# Mutating an antibody against a Butyrivibrio crossotus FHA domain protein

The target is an FHA domain protein from Butyrivibrio crossotus: MDSESLNKRGYIEGIRGVYAGYIIELEQGEQLIIGSSGSEANLVIRSDNVSSMHCVITCNGIVGSYIVTDFSKEGTYLSDGTRLSYGNPAIVPANTIVYIGDIENAFKVR

The starting antibody Fv, numbered sequentially along each chain, is: VH: EVKLDETGGGLVQPGRPMKLSCVASGFTFSEFIMNWVRQSPEKGLEWVAQIRYKSAGSETYYSDSVKGRFTISRDDSKSSVYLQMNNLRVEDMGIYYCTGHRSRANYWGQGTSVTVSS VL: DVVMTQTPLSLPVSLGDQASISCRSSQSILDYNPFLSLRWYLQKPGQSPKVLIYKVSKLYSGVPDRFSGSGSGTDFTLKISRVEAEDLGVYFCSQDDLPSVTFGGGTKLEIK

Computed backbone of the complex, before any changes:
């Protein structure tokens, strides 16, 4: 019971852009690294508005929340209008939309 | 029990139209990306068309071999996806599968056969 | 345009044998979403394809643990540790090349 809640997976749904409608499962300890370069990122968005290594998303399986850390030039934005501070991990609750560079690349952390 | 039930196949002459239907049950159809995939002995499994769900923008996509001739659509109130095929060619013949995808869920129907012959 | 190449095209076996099926991608998987991309399917005679493996190596629920997947980059392998009669059929790999899906040509697993 306790070990199952500690191993709860994250789900990241593409809302807009090339991944719209796709759901990415993120296990405990996995990093989703979003960026424009396949040598630096494991989720690639080829766009001038996306840094080569743009942001990193991990899940917090215990509390059903996510940690998003921006490493971009263009910005990582939340649906409440917040622009994330460069390099500072942010706790992001479920059902928040995360914008990668602009409104054309959006993901919902579920 | 998940089910995807394709209908509408059969014999058709080259140049004529045909419409395929697929009715889904056992899952939340309105949250799934839906595709048509066809299978022939010569070309194997080929992706044909995709339609994304409403909250993901409802966009449609087509393989180059069918673009301009085929139209995918969906009706979430009927849990149904459709493929309108116009100006059919012999190379379009095969078994057409309706497929659904969400996260790891990957569902396939049993297929409907399309024979294009004079 | 991604091409998936499977070898062998036909793999004759005796029941109880180990089987190994190869799938090579014309482009590295690292350029695509690695969490969703590489799957393996089994199509039994008269049936539609059914998924066995996603994310290169993860088994779908109900798939026996005698199946395993591995690989990275362009080269991927499906192994069956001890072939049973229910495992016979055609195996396909696939890779998402959004929005399309590209399938391998298939490997027929059949009795010698």
């Amino acid at each position: 019971m306790d070990s199952e809640s500690l191993n709860k997976r994250g789900y990241i749904e593409g809302i807009r852009g090339v991944y719209a409608g796709y759901i990415i499962e993120l296990e405990q300890g996995e990093q989703l690294i979003i960026g424009s370069s396949g040598s630096e990122a494991n989720l690639v968005i080829r766009s001038d508005n996306v840094s080569s290594m743009h942001c990193v998303i991990t899940c917090n399986g215990i509390v059903g929340s996510y940690i998003v850390t921006d490493f971009s030039k263009e910005g990582t934005y939340l649906s409440d209008g917040t622009r994330l501070s460069y390099g500072n991990p942010a706790i992001v609750p479920a059902n928040t939309i995360v914008y990668i560079g602009d409104i054309e690349n959006a993901f919902k952390v579920r | 029990e998940v089910k995807l039930d394709e209908t509408g196949g059969g014999l058709v002459q080259p140049g004529r139209p045909m419409k395929l239907s697929c009715v889904a049950s056992g899952f939340t159809f309105s949250e799934f990306i839906m595709n048509w995939v066809r299978q022939s002995p010569e070309k194997g499994l080929e992706w044909v068309a995709q339609i994304r769900y409403k909250s993901a923008g409802s966009e449609t996509y087509y393989s180059d071999s069918v673009k301009g001739r085929f139209t995918i659509s969906r009706d979430d109130s009927k849990s149904s996806v459709y493929l309108q095929m116009n100006n059919l060619r012999v190379e379009d013949m095969g078994i057409y599968y309706c497929t659904g995808h969400r996260s790891r869920a990957n569902y396939w129907g049993q297929g409907t056969s399309v024979t294009v012959s004079s | 345009d991604v091409v998936m190449t499977q070898t062998p095209l036909s793999l004759p076996v005796s029941l109880g044998d180990q089987a190994s099926i190869s799938c090579r991608s014309s482009q590295s998987i690292l350029d695509y979403n690695p969490f969703l991309s590489l799957r393996w399917y089994l199509q039994k005679p008269g049936q539609s394809p059914k998924v066995l493996i996603y994310k290169v190596s993860k088994l779908y629920s109900g798939v026996p643990d005698r199946f395993s997947g591995s690989g990275s980059g362009t080269d991927f392998t499906l192994k069956i540790s001890r072939v049973e009669a229910e495992d016979l059929g055609v195996y396909f790999c696939s890779q998402d090349d959004l929005p399309s899906v590209t399938f391998g040509g298939g490997t027929k697993l059949e009795i010698k």

All structures, and all gains or losses in binding, are computed rather than measured.

## Design 1

Swap heavy Arg102Tyr and light Leu36Tyr/Lys55Phe into the starting antibody, our first template, and predicted binding ends up much weaker. In the template, heavy Arg102 rests on target Ile23, light Leu36 meets target Tyr22 and Ile24, and light Lys55 binds the target's Glu25 backbone and Glu30 carboxylate. The variant cannot be placed reliably, so no single aromatic substitution can be blamed.

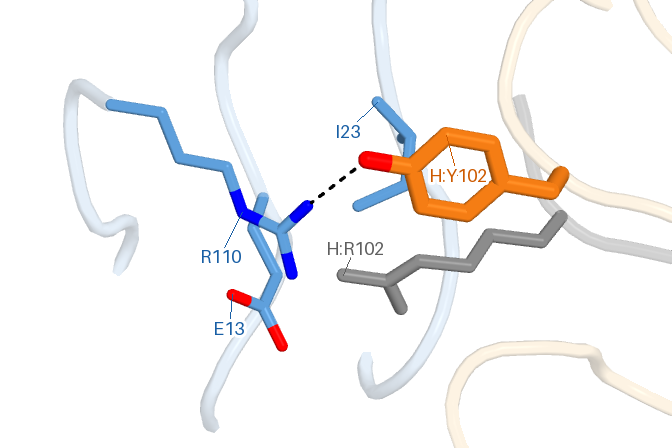
Heavy Arg102Tyr is shown with target Glu13, Ile23 and Arg110, with the old side chain gray, the new one orange and target residues blue. These views use one predicted model apiece and draw its polar contacts as dashes; the text follows the consensus of the predictions, so the two can differ.

## Design 2

The predicted effect of heavy Gln50Ile on binding is severely detrimental. Gln50, in heavy CDR-H2, hydrogen-bonds to target Tyr22, which isoleucine's hydrocarbon side chain cannot do. No dependable complex emerges, but this lone mutation suggests that Tyr22 needs a polar partner here. The template stays.

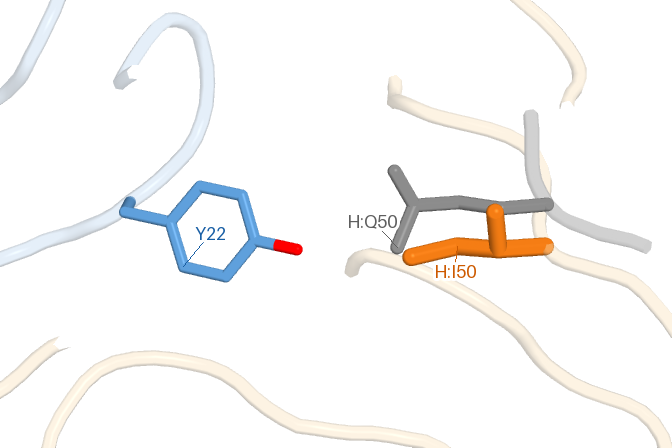
Heavy Gln50Ile is shown with target Tyr22.

## Design 3

The heavy Ser103Trp variant has a predicted affinity similar to the template's and is not kept. In CDR-H3, serine touches target Ile23 and hydrogen-bonds to target Glu25. Tryptophan gives up that bond while reaching target Tyr11 as well as Ile23. Elsewhere, heavy Arg52 and light Asn33 gain hydrogen bonds and light Leu36 leaves target Tyr22, so gains and losses may cancel.

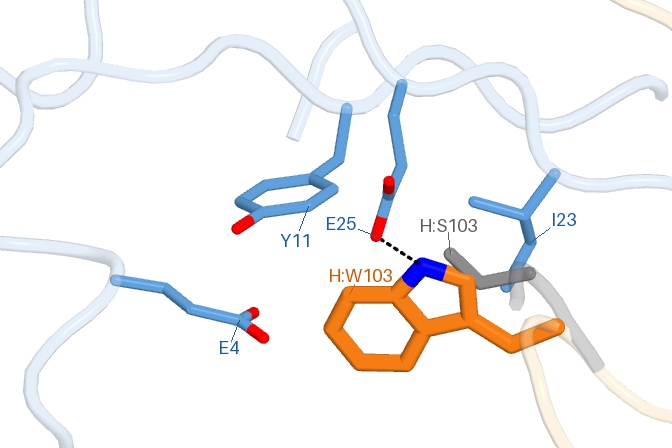
Heavy Ser103Trp is shown with target Glu4, Tyr11, Ile23 and Glu25.

## Design 4

Here is what heavy Ile33Pro/His101Arg/Arg102Leu does: it sharply lowers predicted affinity. The original residues cover the target's Gly21–Ile23 strand, with Ile33 on Gly21 and Tyr22, His101 on Tyr22, and Arg102 on Ile23. Proline could distort CDR-H1 and arginine could crowd Tyr22, but without a trustworthy model these remain guesses.

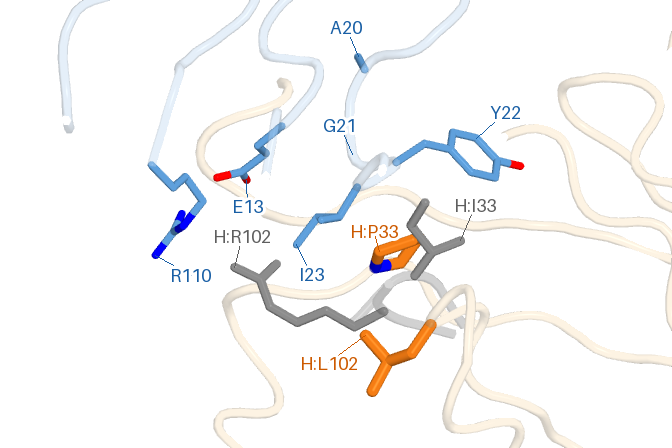
Heavy Ile33Pro/Arg102Leu, laid onto the template's pose, is shown with target Glu13, Ala20, Gly21, Tyr22, Ile23 and Arg110.

## Design 5

With heavy Ser103Lys, binding is expected to decrease relative to the template. Like tryptophan, lysine touches target Tyr11 and Ile23 and loses the hydrogen bond to Glu25. This time, heavy Arg102 also slips off target Ile23, and light Phe35 off target Leu26. A positive charge between heavy Arg102 and Arg104 may unsettle the loop.

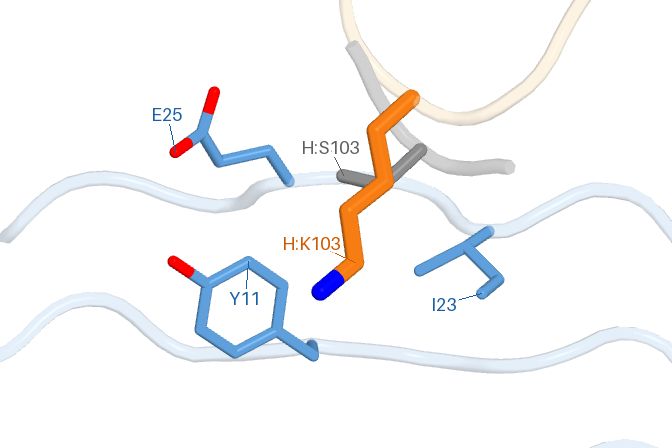
Heavy Ser103Lys is shown with target Tyr11, Ile23 and Glu25.

## Design 6

Introduce heavy Tyr53Thr and light Tyr32Phe/Asn33Tyr, and predicted binding stays about level. Heavy position 53 loses its hydrogen bonds to target Glu13 and the Gly21 backbone. In light CDR-L1, Phe32 settles against target Leu32 and Asn42, which tyrosine hardly reached. Light Tyr33 keeps target Tyr19 and trades Leu43 for Tyr22 and Ile24, and both new light residues form backbone hydrogen bonds with target Asn42. These gains may offset the losses, and the template is unchanged.

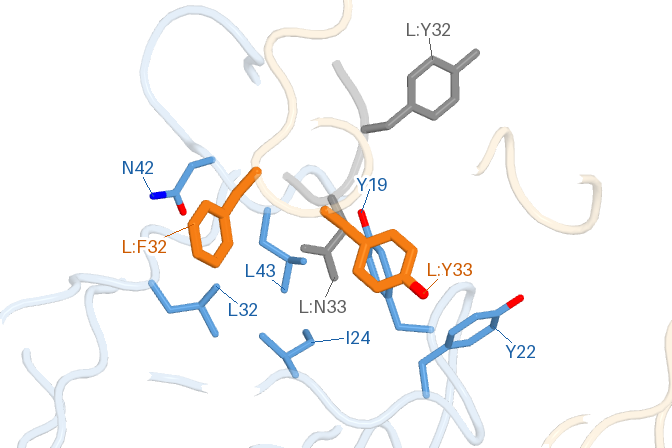
Light Tyr32Phe/Asn33Tyr is shown with target Tyr19, Tyr22, Ile24, Leu32, Asn42 and Leu43.

## Design 7

The computed effect of heavy Ser103Lys/Arg104Tyr with light Tyr54Ile is strongly unfavorable. Ser103Lys was already costly alone, and tyrosine cannot reproduce the salt bridge from heavy Arg104 to target Glu25. Light Tyr54, a framework residue, only grazes target Arg9 and Glu25 in the template. Removing both heavy-chain bonds to Glu25 may matter, though the variant's placement is too uncertain to tell.

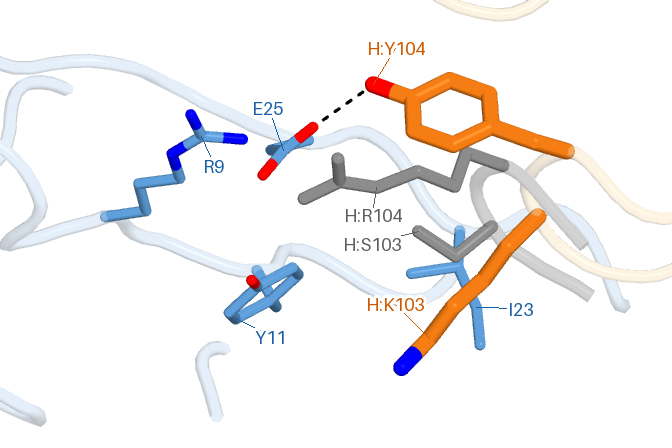
Heavy Ser103Lys/Arg104Tyr is shown with target Arg9, Tyr11, Ile23 and Glu25.

## Design 8

The heavy Ser103Ala variant has higher predicted affinity and becomes the template. Alanine sits against target Ile23 and Glu25 without serine's hydrogen bond. All three replacements lose that bond, so its loss cannot explain their different outcomes. A small nonpolar group may simply fit best here.

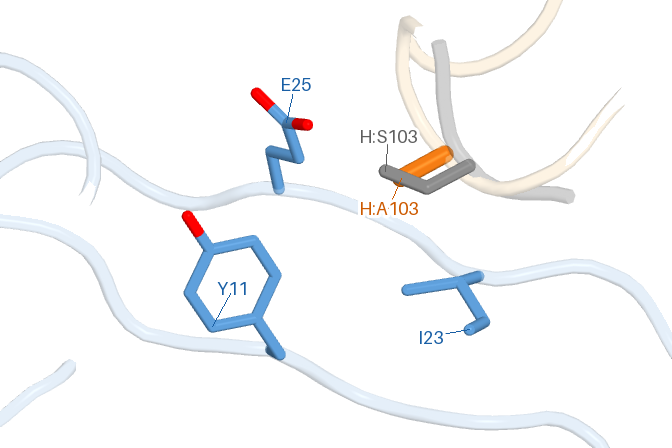
Heavy Ser103Ala is shown with target Tyr11, Ile23 and Glu25.

## Design 9

Heavy Ile33Gln with light Leu36Val/Asp96Ser greatly lowers predicted affinity. In the template, heavy Ile33 covers target Gly21 and Tyr22, light Leu36 touches target Tyr19 and Tyr22, and light Asp96 has no lasting contact. Polar glutamine and shorter valine could both thin the hydrophobic cover around Tyr22, but no reliable structure confirms this.

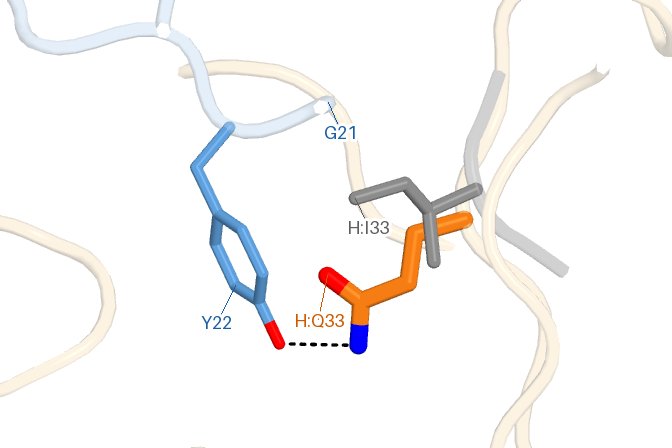
Heavy Ile33Gln is shown with target Gly21 and Tyr22.

## Design 10

Once heavy Tyr53Asn and light Phe35Glu/Asp96Leu are in place, binding is expected to increase, and all three are carried forward. Heavy Asn53 only brushes target Glu13 and Gly21, losing tyrosine's hydrogen bonds. Light Glu35 abandons phenylalanine's contacts with target Ile24, Leu26, Leu32 and Asn42.

In CDR-L3, however, light Leu96 meets target Tyr22 where aspartate made no stable contact, and the light Pro99 backbone gains a hydrogen bond to the same tyrosine. Better enclosure of that ring plausibly outweighs the losses, although no mutation is tested alone.

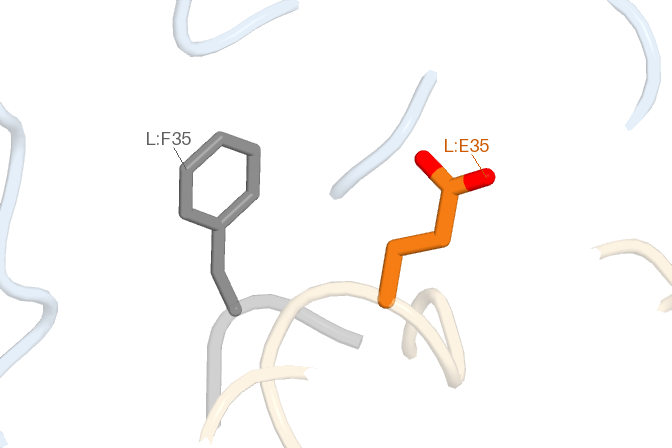
Light Phe35Glu is shown with the old binder laid onto the new pose and no target residue close enough to draw.

## Design 11

Swap in heavy Ala56Met/Arg104Lys and light Tyr32Thr, and the model predicts a far weaker binder. Heavy Met56 extends alanine's contact with target Ala20 to Ile15 and Gly21, while light position 32 stays peripheral. Heavy Lys104 remains near the positive target Arg9 but lacks arginine's salt bridge to Glu25, apparently keeping the repulsion without the attraction. Light Glu35 also nears the like-charged target Glu30, and light Tyr54 and Pro99 lose hydrogen bonds to target Arg9 and Tyr22, respectively.

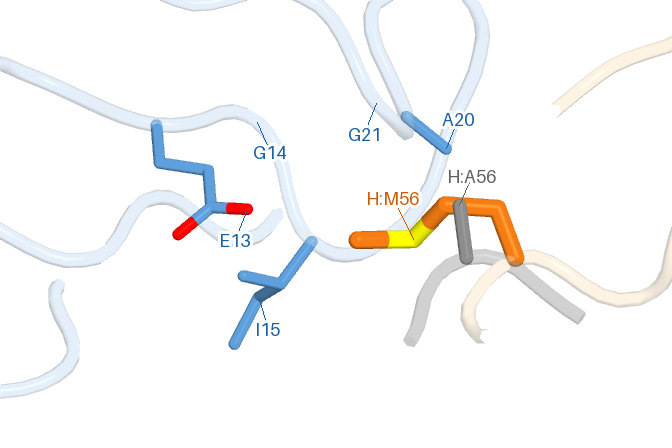
Heavy Ala56Met is shown with target Glu13, Gly14, Ile15, Ala20 and Gly21.

## Design 12

The modelled effect of heavy Gln50Trp/Arg52Tyr with light Ile29Tyr is highly detrimental. In the template, heavy Gln50 hydrogen-bonds to target Tyr22, while heavy Arg52 lies against that ring and bonds to the target Ala20 backbone. Light Ile29 has no persistent contact. The variant yields no credible complex, which fits the earlier sensitivity of position 50 without isolating it.

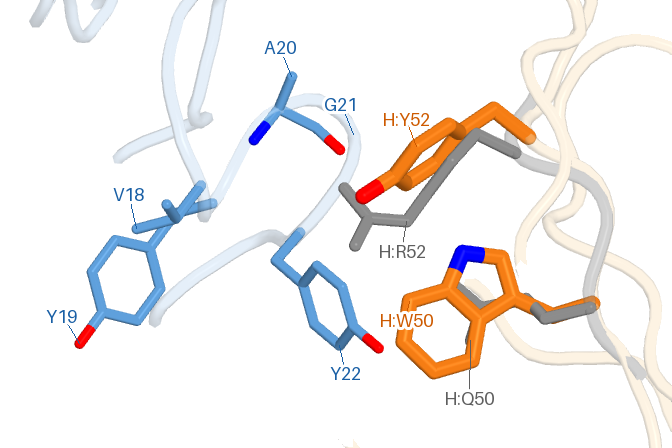
Heavy Gln50Trp/Arg52Tyr, laid onto the template's pose, is shown with target Val18, Tyr19, Ala20, Gly21 and Tyr22.

## Design 13

The heavy Arg102Gln variant has lower predicted affinity than the template. Glutamine keeps the contact with target Ile23 and removes a positive charge near target Arg110, which might seem helpful. The light Pro99 hydrogen bond to target Tyr22 disappears, but the local contacts do not explain the decline. Relieving an apparent repulsion need not improve a design.

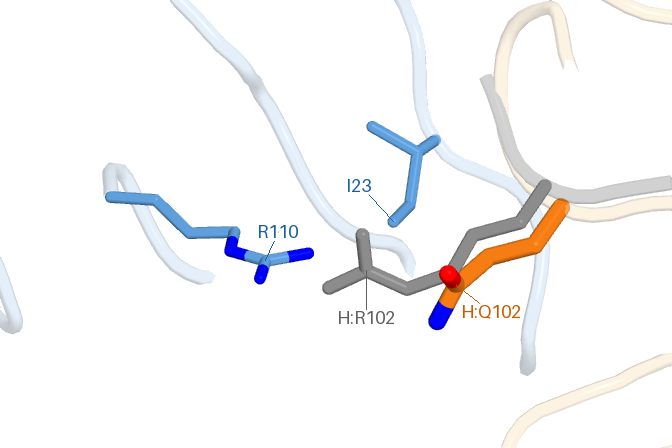
Heavy Arg102Gln is shown with target Ile23 and Arg110.

## Design 14

Light Leu30Gln/Tyr32Ile/Lys55His reduces predicted affinity. Gln30 skims the target loop around Gly38, where leucine had no regular contact, and Ile32 makes glancing contacts with target Val44 and Arg46 instead of Asn42. In CDR-L2, His55 loses lysine's bonds to target Glu30 and the Glu25 backbone. Light Tyr54 and Pro99 lose their hydrogen bonds too, and the faint new contacts seem insufficient compensation.

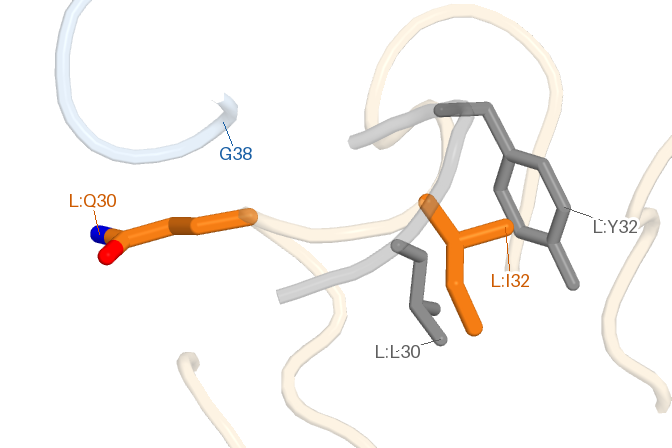
Light Leu30Gln/Tyr32Ile is shown with target Gly38, with the old binder laid onto the new pose.

## Design 15

With light Leu30Glu/Ser37Phe/Leu98Pro, binding is expected to increase, making this the new template. The antibody shifts on the target, and previously unengaged CDR-L1 positions join the interface. Light Glu30 hydrogen-bonds to target Ser37 and Ser39, whose hydroxyls suit a carboxylate, and pairs backbone to backbone with Gly38. Neighboring light Ile29 adds backbone bonds to target Gly38 and Ser39.

Light Phe37 covers the hydrophobic target Ile24 and Leu43, while light Pro98 keeps target Tyr19 and Tyr22 but releases Val18. The added contacts probably outweigh the hydrogen bonds lost at light Tyr54 and Pro99, though the credit belongs to the set.

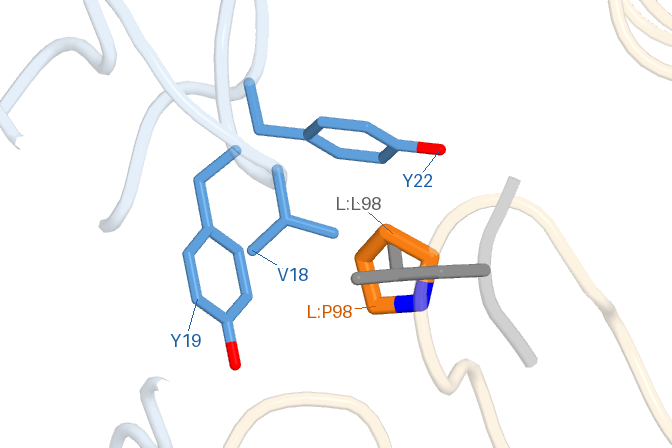
Light Leu98Pro is shown with target Val18, Tyr19 and Tyr22.

## Design 16

Make the single mutation light Lys55His, and the antibody is predicted to bind much like the template, which stays. Histidine only grazes target Glu30, losing the salt bridge and the bond to the Glu25 backbone. Light Tyr54 gains a hydrogen bond to target Glu25 and light Lys58 leans on target Glu27, perhaps compensating. Design 14's decline therefore cannot simply be assigned to this mutation, although its template differed.

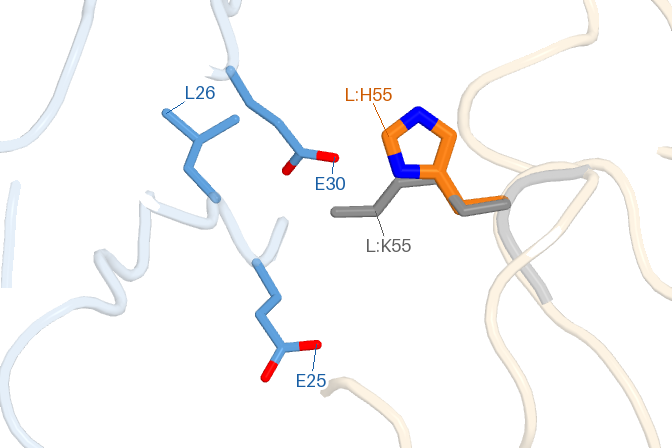
Light Lys55His is shown with target Glu25, Leu26 and Glu30.

## Design 17

The predicted effect of light Ile29Leu is neutral, and it is not adopted. Leucine keeps the backbone hydrogen bonds to target Gly38 and Ser39 but fits less closely against them. Light Glu30 loses its bonds to that loop, while light Phe37 gains target Tyr19 and light Tyr54 bonds to target Glu25. These exchanges seem to balance.

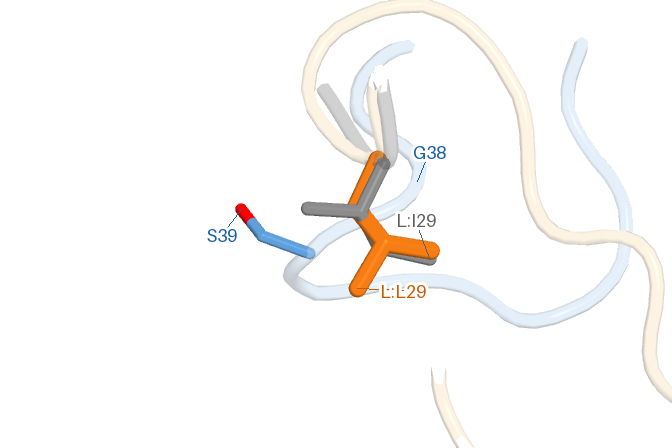
Light Ile29Leu is shown with target Gly38 and Ser39.

## What the target wants

Design 15 is the best overall, with a confidently modelled interface and much better predicted binding than the start. It carries heavy Tyr53Asn/Ser103Ala and light Leu30Glu/Phe35Glu/Ser37Phe/Asp96Leu/Leu98Pro.

Its sequence is: VH: EVKLDETGGGLVQPGRPMKLSCVASGFTFSEFIMNWVRQSPEKGLEWVAQIRNKSAGSETYYSDSVKGRFTISRDDSKSSVYLQMNNLRVEDMGIYYCTGHRARANYWGQGTSVTVSS VL: DVVMTQTPLSLPVSLGDQASISCRSSQSIEDYNPELFLRWYLQKPGQSPKVLIYKVSKLYSGVPDRFSGSGSGTDFTLKISRVEAEDLGVYFCSQLDPPSVTFGGGTKLEIK

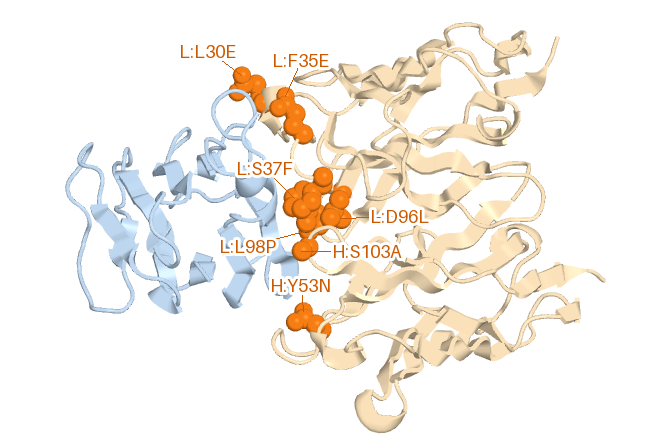
The final complex is shown with the target pale blue, the binder pale orange and side chains that differ from the start as orange spheres.

Above all, the predictions favor enclosing target Tyr22. Heavy Gln50 provides a polar partner, while heavy Ile33, Arg52 and His101 and light Leu96 and Pro98 surround the ring. Beside target Ile23, they favor arginine at heavy 102 and small, nonpolar alanine at heavy 103.

The best model also pairs heavy Arg104 with target Glu25 and light Lys55 and Lys58 with the acidic Glu27/Glu30 patch, although Lys55 is replaceable by histidine. Light Phe37 supplies an aromatic face for target Ile24 and Leu43, light Ile29 and Glu30 offer backbone and carboxylate partners to the target's Ser37–Ser39 loop, and light Asp97 forms a salt bridge with target Arg46. Several of these features arrived together, so their individual worth is uncertain.

The predictions argue against isoleucine at heavy 50, glutamine at heavy 102 and lysine at heavy 103. Combinations that replace heavy Ile33 or Arg104 also fare poorly, whereas the original heavy Tyr53 and light Phe35 appear dispensable when other contacts compensate.